Nanobody design against a Eubacteriales acyltransferase

The target is an acyltransferase from Eubacteriales, possibly a single domain of it: MPMTEDYFRILKEIFGENLGENSIVNAPIQGACIDNVKIGKNVFINSNTLFMARGGITIEDDVQIAANCQLLSNNNDPYER

The starting nanobody, numbered sequentially along its chain, is: QVQLVESGGGLVQAGDSLTLSCAASGRTFDIRIMGWFRQHPGKEREFVASIRVSDGSTYYADSVKGRFTISRDDVKNMVYLQMNSLKPEDTAVYYCAALSLRRRGGLDEINMYWGQGTQVTVSS

In silico complex, binder last:
Amino acid sequence: MPMTEDYFRILKEIFGENLGENSIVNAPIQGACIDNVKIGKNVFINSNTLFMARGGITIEDDVQIAANCQLLSNNNDPYER
Amino acid sequence: QVQLVESGGGLVQAGDSLTLSCAASGRTFDIRIMGWFRQHPGKEREFVASIRVSDGSTYYADSVKGRFTISRDDVKNMVYLQMNSLKPEDTAVYYCAALSLRRRGGLDEINMYWGQGTQVTVSS
């Protein structure tokens, strides 16, 4: 579904400066520590993506991610589980 | 978590007016944007109009500017689409949509909710 400028503003609220140019993340979107997700340029992430980003997640330029994917990261600190 | 129910669709003549209504229920506190999309036969859904809950700002697709007006009653959690000067090209199933943002305890959710759709048919 094409998204409005208002949807884009909500994406910027969640991802901040970590959302690269010409990238889109379709709703629904769920996650933890989403400010640790860095999304490159020209990325398409389809709906129902889960971002569990405690250890950081980097998505390189031009990546396409199908719907219903889980993106999981951990750090190696056992006290953060 | 959010349910949307549209009403007001029907068959009208070109040049007529029609008002669509959408009632939101459930976790309406999380809703940030409400709006309308439409789907012409054999086509993908297209954006029609939206309204931002926080300040009432509106946005319209070029094809409906000047003819359609979106409004909201925040007490009743209702959104309306006033459609004036209807054309056969406006014939579509109209869907109410809501975009929610929930941020709690380090968890983030953006969800899009859709109504069942209401048919608007404009005959020439």

All structures and effects on binding described here come from a computer model, and none has been measured.

The first design applies I33F/R103H to the starting nanobody, which serves as the reference, meaning the best design so far. In CDR1, the binder's Ile33 rests against Asp6 and Ile10 of a target helix. In CDR3, Arg103 hydrogen-bonds to the backbone of the target's Glu13 and lies against its Ile14. The design is predicted to bind worse and is set aside. The model cannot place it confidently, so the cause could be extra bulk at 33, the shorter reach of histidine at 103, or both.

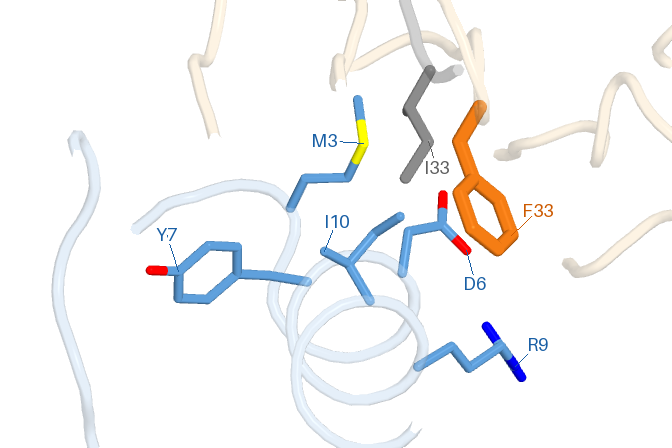
The I33F change, with the old side chain in gray, the new one in orange, and target residues Met3, Asp6, Tyr7, Arg9 and Ile10 in blue. Dashes in these pictures mark polar contacts in a single prediction; a bond that most other predictions lack is treated as absent in the text.

E109F changes a CDR3 glutamate that only grazes the target's Ile29 and Gln30. It scores below the reference and is dropped. No reliable binding arrangement emerges, and the glutamate's faint contacts do not explain the loss.

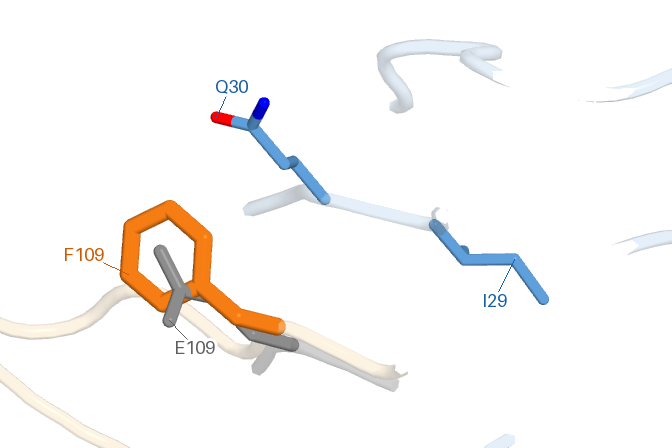
E109F beside the target's Ile29 and Gln30.

L99R replaces a CDR3 leucine that sits against Tyr7 and Ile10 on the target helix. By the model, this design is less likely to bind, and the reference stands. Its position on the target is uncertain, but a charged group is plausibly a poor match for an aromatic ring and an aliphatic side chain that would shield it from water.

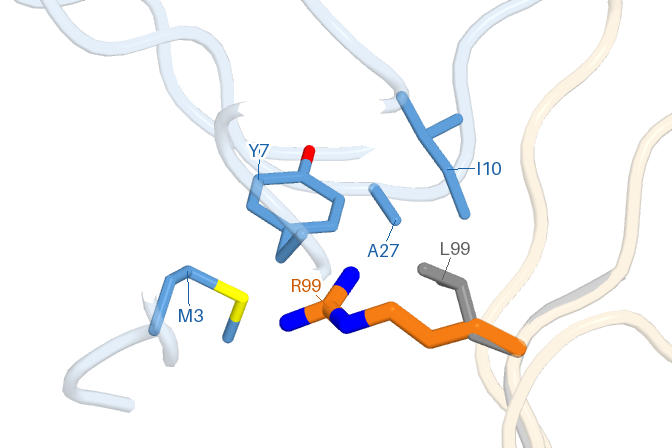
L99R laid onto the earlier design's pose, near the target's Met3, Tyr7, Ile10 and Ala27.

R52P/L101A changes two residues facing the same helix. The binder's Arg52, in CDR2, forms a salt bridge with the target's Asp6 while lying against the like-charged Arg9. Leu101, in CDR3, covers the target's Ile10, Glu13 and Ile14. The pair scores about level with the reference and is not kept. Pro52 still touches Asp6, while Ala101 only brushes Ile10. Elsewhere, the binder's Ile33 gains the target's Tyr7, Tyr59 gains Glu5, and Met112 shifts from Met3 to Met1. These contacts, along with relief from charge repulsion, may offset what is lost.

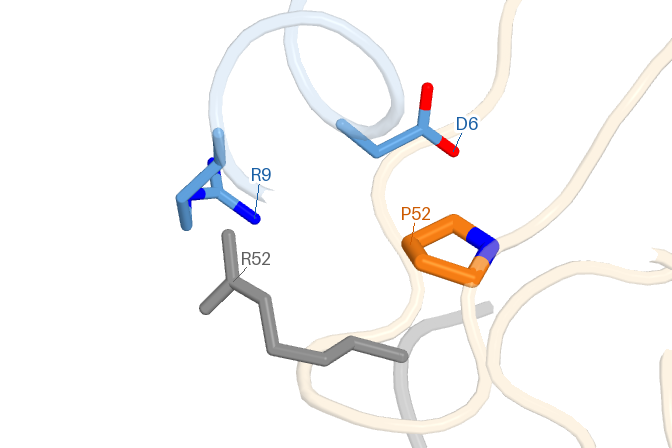
R52P with the target's Asp6 and Arg9.

R103Y/D108Y puts two tyrosines into CDR3. Arg103 bonds to the backbone of the target's Glu13 and touches Ile14. Asp108 lies against the target's Ile14 and Ile34 and makes a main-chain hydrogen bond with Gly31. The combination is predicted to weaken binding and is discarded. The model finds no dependable pose. Two rings may crowd the area around Ile14, though losing the arginine could be enough.

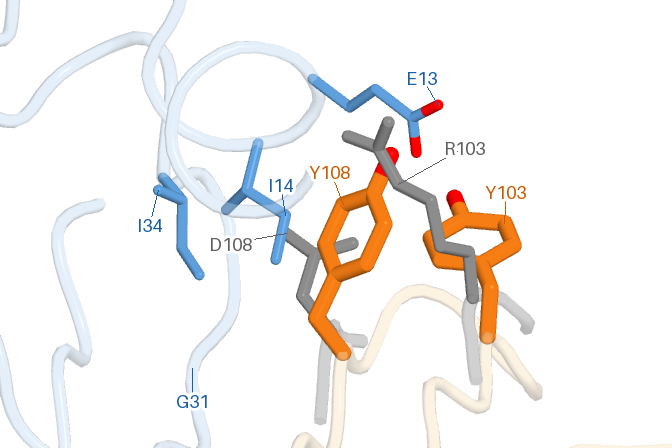
D108Y and R103Y among the target's Glu13, Ile14, Gly31 and Ile34.

R103M changes that arginine alone, again at its contact with the target's Glu13 and Ile14. This is expected to hurt, so the reference is unchanged, and the complex is again poorly defined. Methionine is long and flexible, but its side chain cannot donate a hydrogen bond, which suggests that arginine's polar tip matters here. Histidine and tyrosine can donate one, but with different reach and geometry.

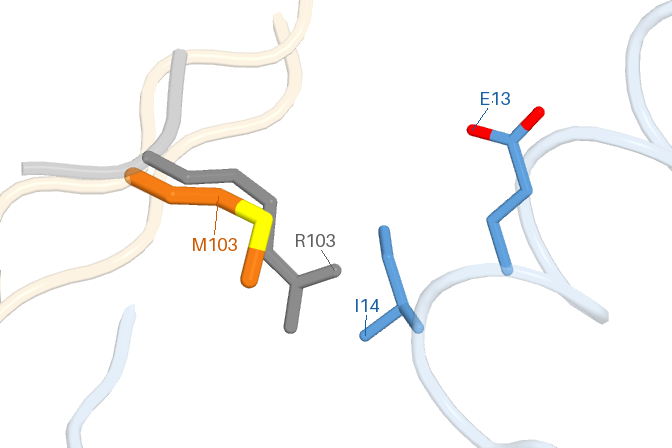
R103M next to the target's Glu13 and Ile14.

R32P/L99G alters the binder's Arg32, a CDR1 residue touching the target's Ile10, and Leu99, which touches both Tyr7 and Ile10. The design scores below the reference and goes no further. It cannot be placed with confidence. Both changes remove side-chain surface around Ile10, and proline and glycine could each disturb a loop's shape, so neither can be singled out.

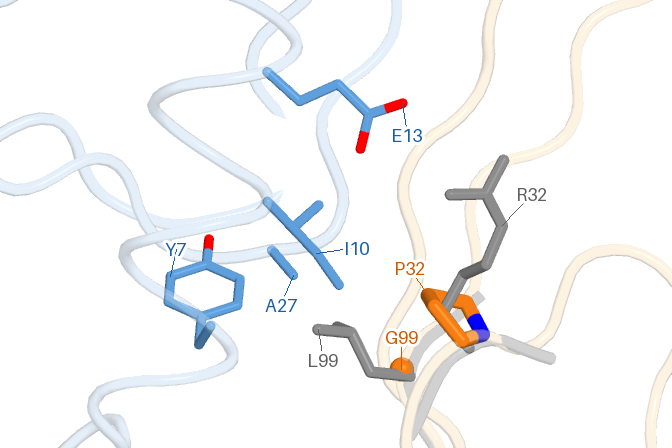
L99G and R32P laid onto the earlier design's pose, with the target's Tyr7, Ile10, Glu13 and Ala27.

L107W changes a CDR3 leucine whose only partner is Ala32, on a target strand. The design is predicted to bind better and becomes the reference. Trp107 spreads over the target's Gln30, Gly31 and Ala32 and reaches the strand residues Leu50 and Met52. Glycine and alanine leave room for a flat ring, and leucine and methionine offer it nonpolar surface. That coverage apparently outweighs the contacts lost between the binder's Leu101, Asp108 and Met112 and the target's Ile14, Ile34 and Met3, respectively.

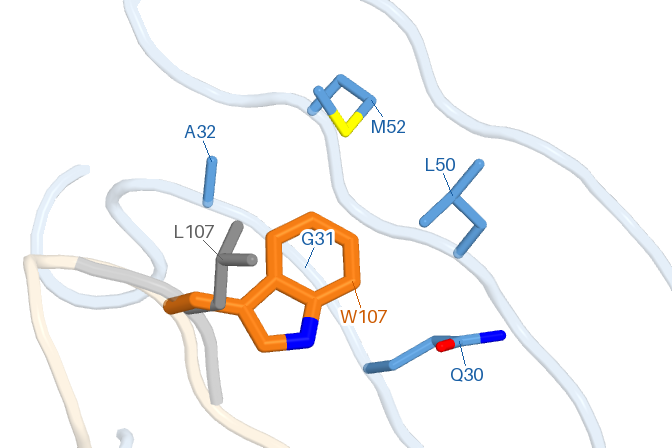
L107W with the target's Gln30, Gly31, Ala32, Leu50 and Met52.

Y59Q/I110V is built on the Trp107 design. The binder's Tyr59, in CDR2, lies against the target's Glu5 and Asp6. Ile110, in CDR3, touches the target's Ile10, Ile14 and Ile29 and shares a main-chain hydrogen bond with Ile29. The pair scores above the reference, and both changes are carried forward. Gln59 hydrogen-bonds to the side chain and backbone of Glu5, while Val110 gives up Ile14 but keeps its other contacts. An amide suits an acidic partner and may account for the gain, although the two changes are not tested separately.

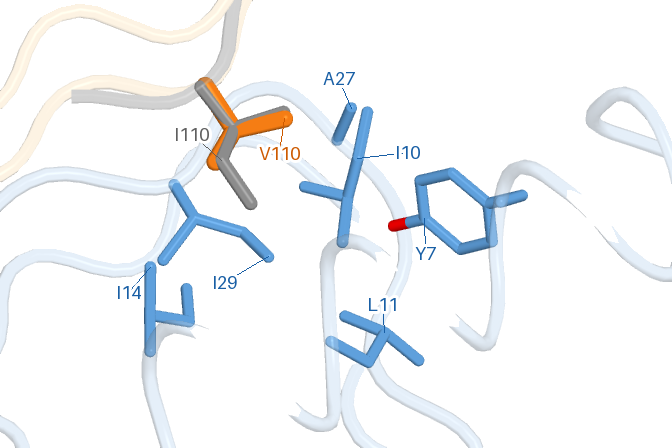
I110V among the target's Tyr7, Ile10, Leu11, Ile14, Ala27 and Ile29.

L101F enlarges a binder residue that now touches the target's Ile10 and Glu13. It is predicted to weaken binding and is not adopted. Phe101 reaches Ile14, and the binder's Arg103 gains a hydrogen bond to that residue's backbone. However, Arg103 and Asp108 both stop packing against Ile14, and the binder's Arg52 loses its packing with the target's Arg9. The ring seems to gain its contact at its neighbors' expense.

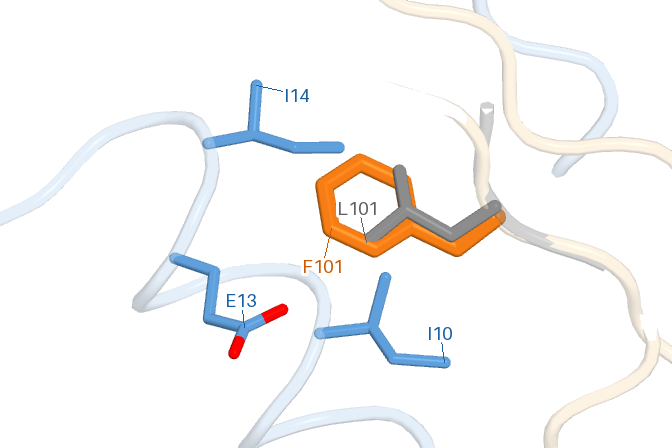
L101F against the target's Ile10, Glu13 and Ile14.

Q59Y/W107L restores two starting residues, replacing the glutamine that bonds to the target's Glu5 and the tryptophan that spans Gln30 to Ala32, Leu50 and Met52. The design scores far below the reference, which is retained. Tyr59 only skims Glu5 and Asp6, and Leu107 holds Ala32 alone, although the binder's Asp108 regains the target's Ile34. Given the earlier result for L107W alone, the missing ring probably explains at least part of the drop.

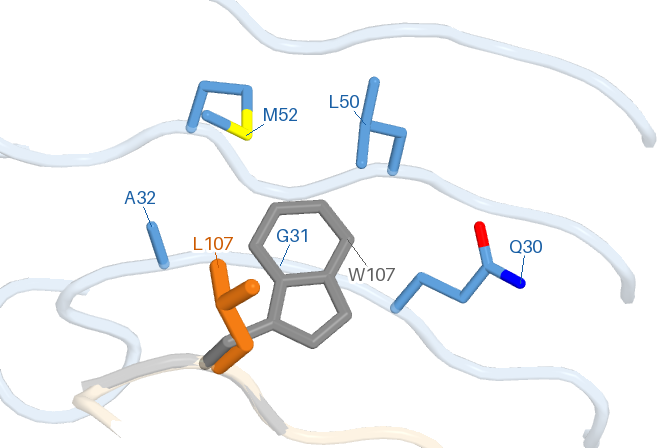
W107L with the target's Gln30, Gly31, Ala32, Leu50 and Met52.

V110W replaces the valine that sits against the target's Ile10 and Ile29 and bonds to the Ile29 backbone. The model rates it much less likely to bind, and valine stays. There is no trustworthy pose to inspect. The space between the target's helix and strand accepts isoleucine or valine, but may be too tight for a rigid double ring.

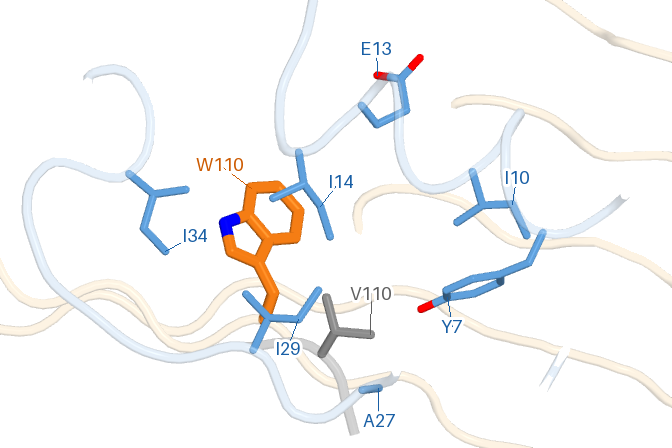
V110W amid the target's Tyr7, Ile10, Glu13, Ile14, Ala27, Ile29 and Ile34.

I33M changes the CDR1 isoleucine, which in this reference touches the target's Met3 and Asp6. Predicted binding is essentially unchanged, and the reference is kept. Met33 retains Asp6 and lets go of Met3, suggesting that the Met3 contact contributes little.

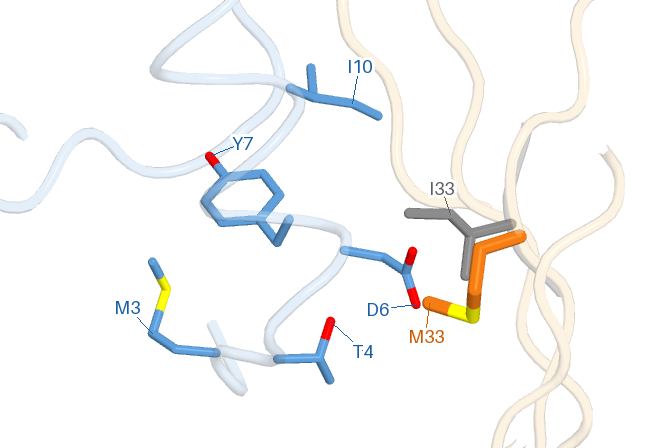
I33M near the target's Met3, Thr4, Asp6, Tyr7 and Ile10.

A97M/D108W changes the binder's Ala97, which has no consistent target contact, and Asp108, which touches the target's Ile14 and bonds through its backbone to Gly31. The design is predicted to bind worse and is set aside. Met97 makes no steady contact either, while Trp108 keeps the aspartate's contacts and adds the target's Ile34. The binder's Val110 trades Ile10 for Ile14, and Arg103 stops packing against Ile14. The ring may displace its neighbors, but an effect of Met97 within the nanobody cannot be excluded.

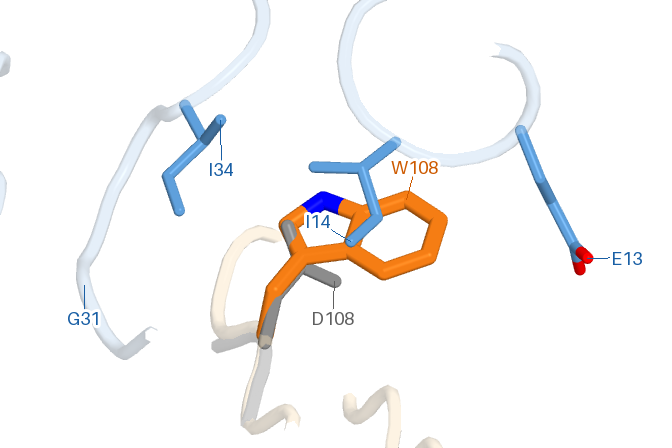
D108W with the target's Glu13, Ile14, Gly31 and Ile34.

R52G removes the side chain that forms a salt bridge with the target's Asp6 and lies close to Arg9. It scores about the same as the reference and is not carried forward. Gly52 hardly reaches Asp6, but the binder's Ser57 now hydrogen-bonds to that aspartate, and Gln59 touches the target's Thr4. The salt bridge appears dispensable, perhaps because Arg9 offsets its benefit and serine can stand in as a partner for Asp6.

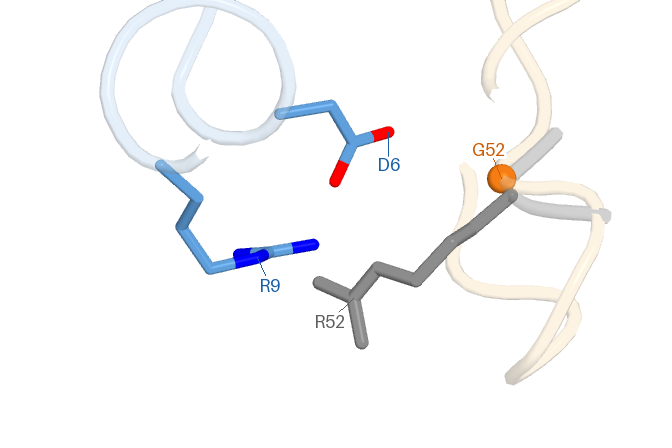
R52G beside the target's Asp6 and Arg9.

R52A/G106E shortens the same arginine, next to the target's Asp6 and Arg9, and changes a CDR3 glycine whose backbone bonds to the target's Cys33. The pair is expected to make little difference, and the reference stands. Ala52 touches Asp6. Glu106 keeps the backbone bond, packs against Cys33 and forms a salt bridge with the target's Arg54. The binder's Arg103 also gains a salt bridge with Glu13, and Gln59 reaches Thr4. These additions bring no net predicted benefit, possibly because charged groups give up favorable contact with water when they pair.

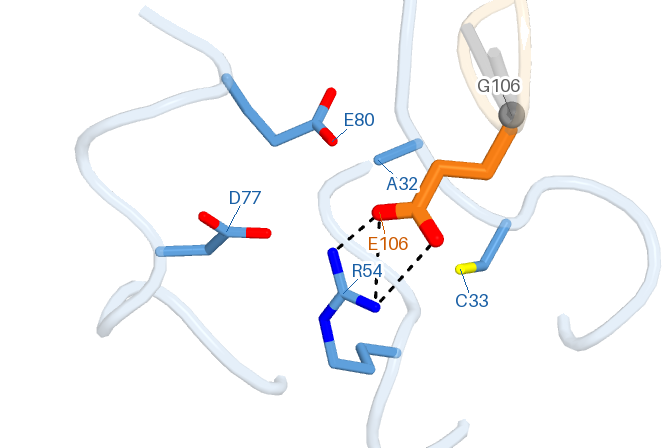
G106E with the target's Ala32, Cys33, Arg54, Asp77 and Glu80.

R52K/W107V replaces the arginine paired with the target's Asp6 and the tryptophan lying across its strands. It is predicted to bind far worse and is dropped. The model no longer settles on a pose. Because position 52 tolerates even glycine, the likelier cause is valine's inability to cover the tryptophan's patch, though lysine is not tested alone.

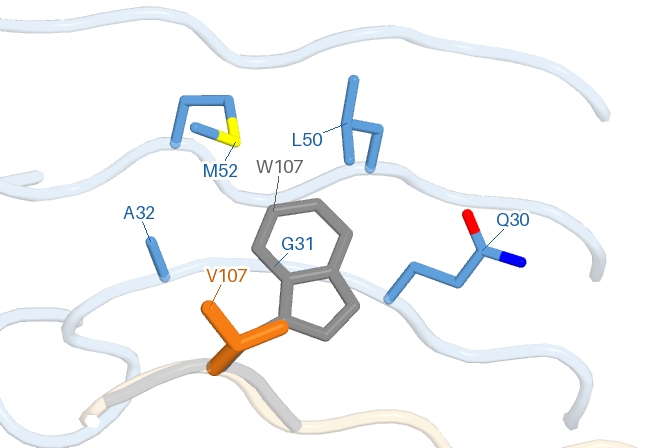
W107V facing the target's Gln30, Gly31, Ala32, Leu50 and Met52.

I33V/V110M changes the binder's Ile33, against the target's Met3 and Asp6, and Val110, against Ile10 and Ile29. The pair is predicted to strengthen binding and becomes the new reference. Val33 keeps only Asp6. Met110 preserves the valine's contacts, including the main-chain bond to Ile29, and extends to the target's Tyr7 and Ile14, while the binder's Arg103 stops packing against Ile14. A flexible, unbranched chain plausibly fills this nonpolar space in a way that tryptophan cannot. Val33 may also contribute, since the changes arrive together.

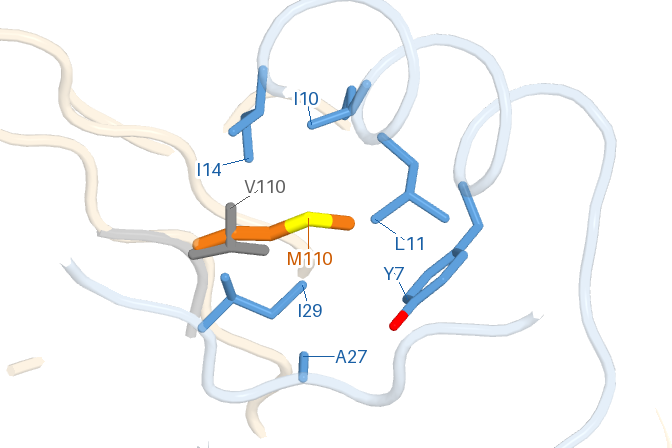
V110M among the target's Tyr7, Ile10, Leu11, Ile14, Ala27 and Ile29.

W107L/N111T changes the tryptophan covering the target's Gln30 to Ala32, Leu50 and Met52, along with a CDR3 asparagine that lightly touches Ala27 and Pro28. The design scores far below the reference and is not kept. Leu107 again reaches only Ala32, and Thr111 grazes Pro28. New contacts from the binder's Asp108 and Glu109 to the target's Ile34 and Gln30, respectively, do not compensate. Threonine's share is unknown, but the result fits the other designs that give up Trp107.

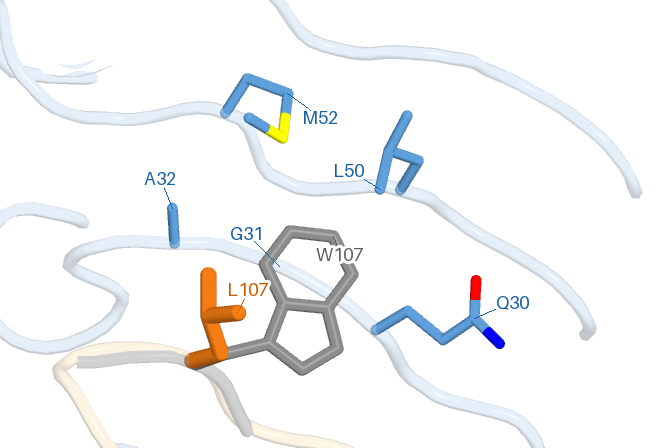
W107L against the target's Gln30, Gly31, Ala32, Leu50 and Met52.

The best design overall carries I33V/Y59Q/L107W/I110M. It is predicted to bind far better than the starting nanobody, and its interface is modelled with confidence.

Its sequence is: QVQLVESGGGLVQAGDSLTLSCAASGRTFDIRVMGWFRQHPGKEREFVASIRVSDGSTQYADSVKGRFTISRDDVKNMVYLQMNSLKPEDTAVYYCAALSLRRRGGWDEMNMYWGQGTQVTVSS

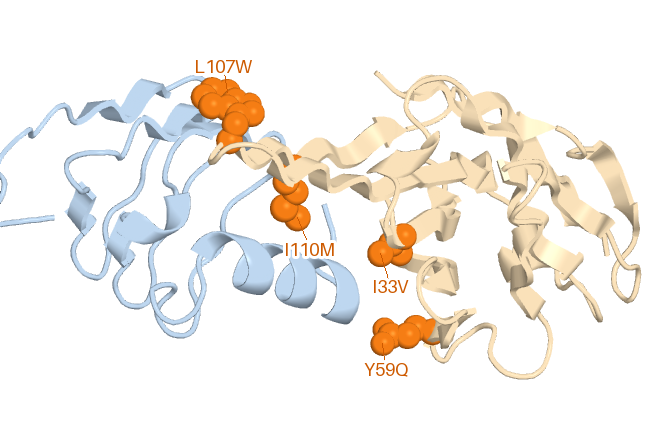
The whole final complex, with the target in pale blue, the binder in pale orange, and side chains that differ from the start as orange spheres.

The predictions favor a binder whose CDR3 covers both the target's helix, around Tyr7, Ile10 and Ile14, and its strands, around Ile29 to Ala32, Leu50 and Met52. The best-supported choice is tryptophan at binder position 107, whose broad ring reaches surface that leucine misses. Position 110 suits an aliphatic side chain between helix and strand, with methionine giving the widest coverage. Leucines at 99 and 101 cover the helix, and Arg103 supplies a hydrogen bond to the Glu13 backbone. Main-chain bonds from binder positions 106, 108 and 110 to the target's Cys33, Gly31 and Ile29 hold the loop in place in the model and are worth preserving.

Outside CDR3, the predictions favor glutamine at binder position 59 as a partner for the target's Glu5, though its evidence comes only from paired changes. Position 33 accepts valine, isoleucine or methionine, and position 52 does not need its salt bridge. The model disfavors shrinking Trp107, replacing Arg103, putting arginine at 99, and placing aromatic rings at 101, 109 or 110. Rings at 33 and 108 also appear only in lower-scoring designs, each time alongside another change. Added bulk is expected to help where it reaches uncovered nonpolar surface, and to hurt where it crowds residues already in contact with the target.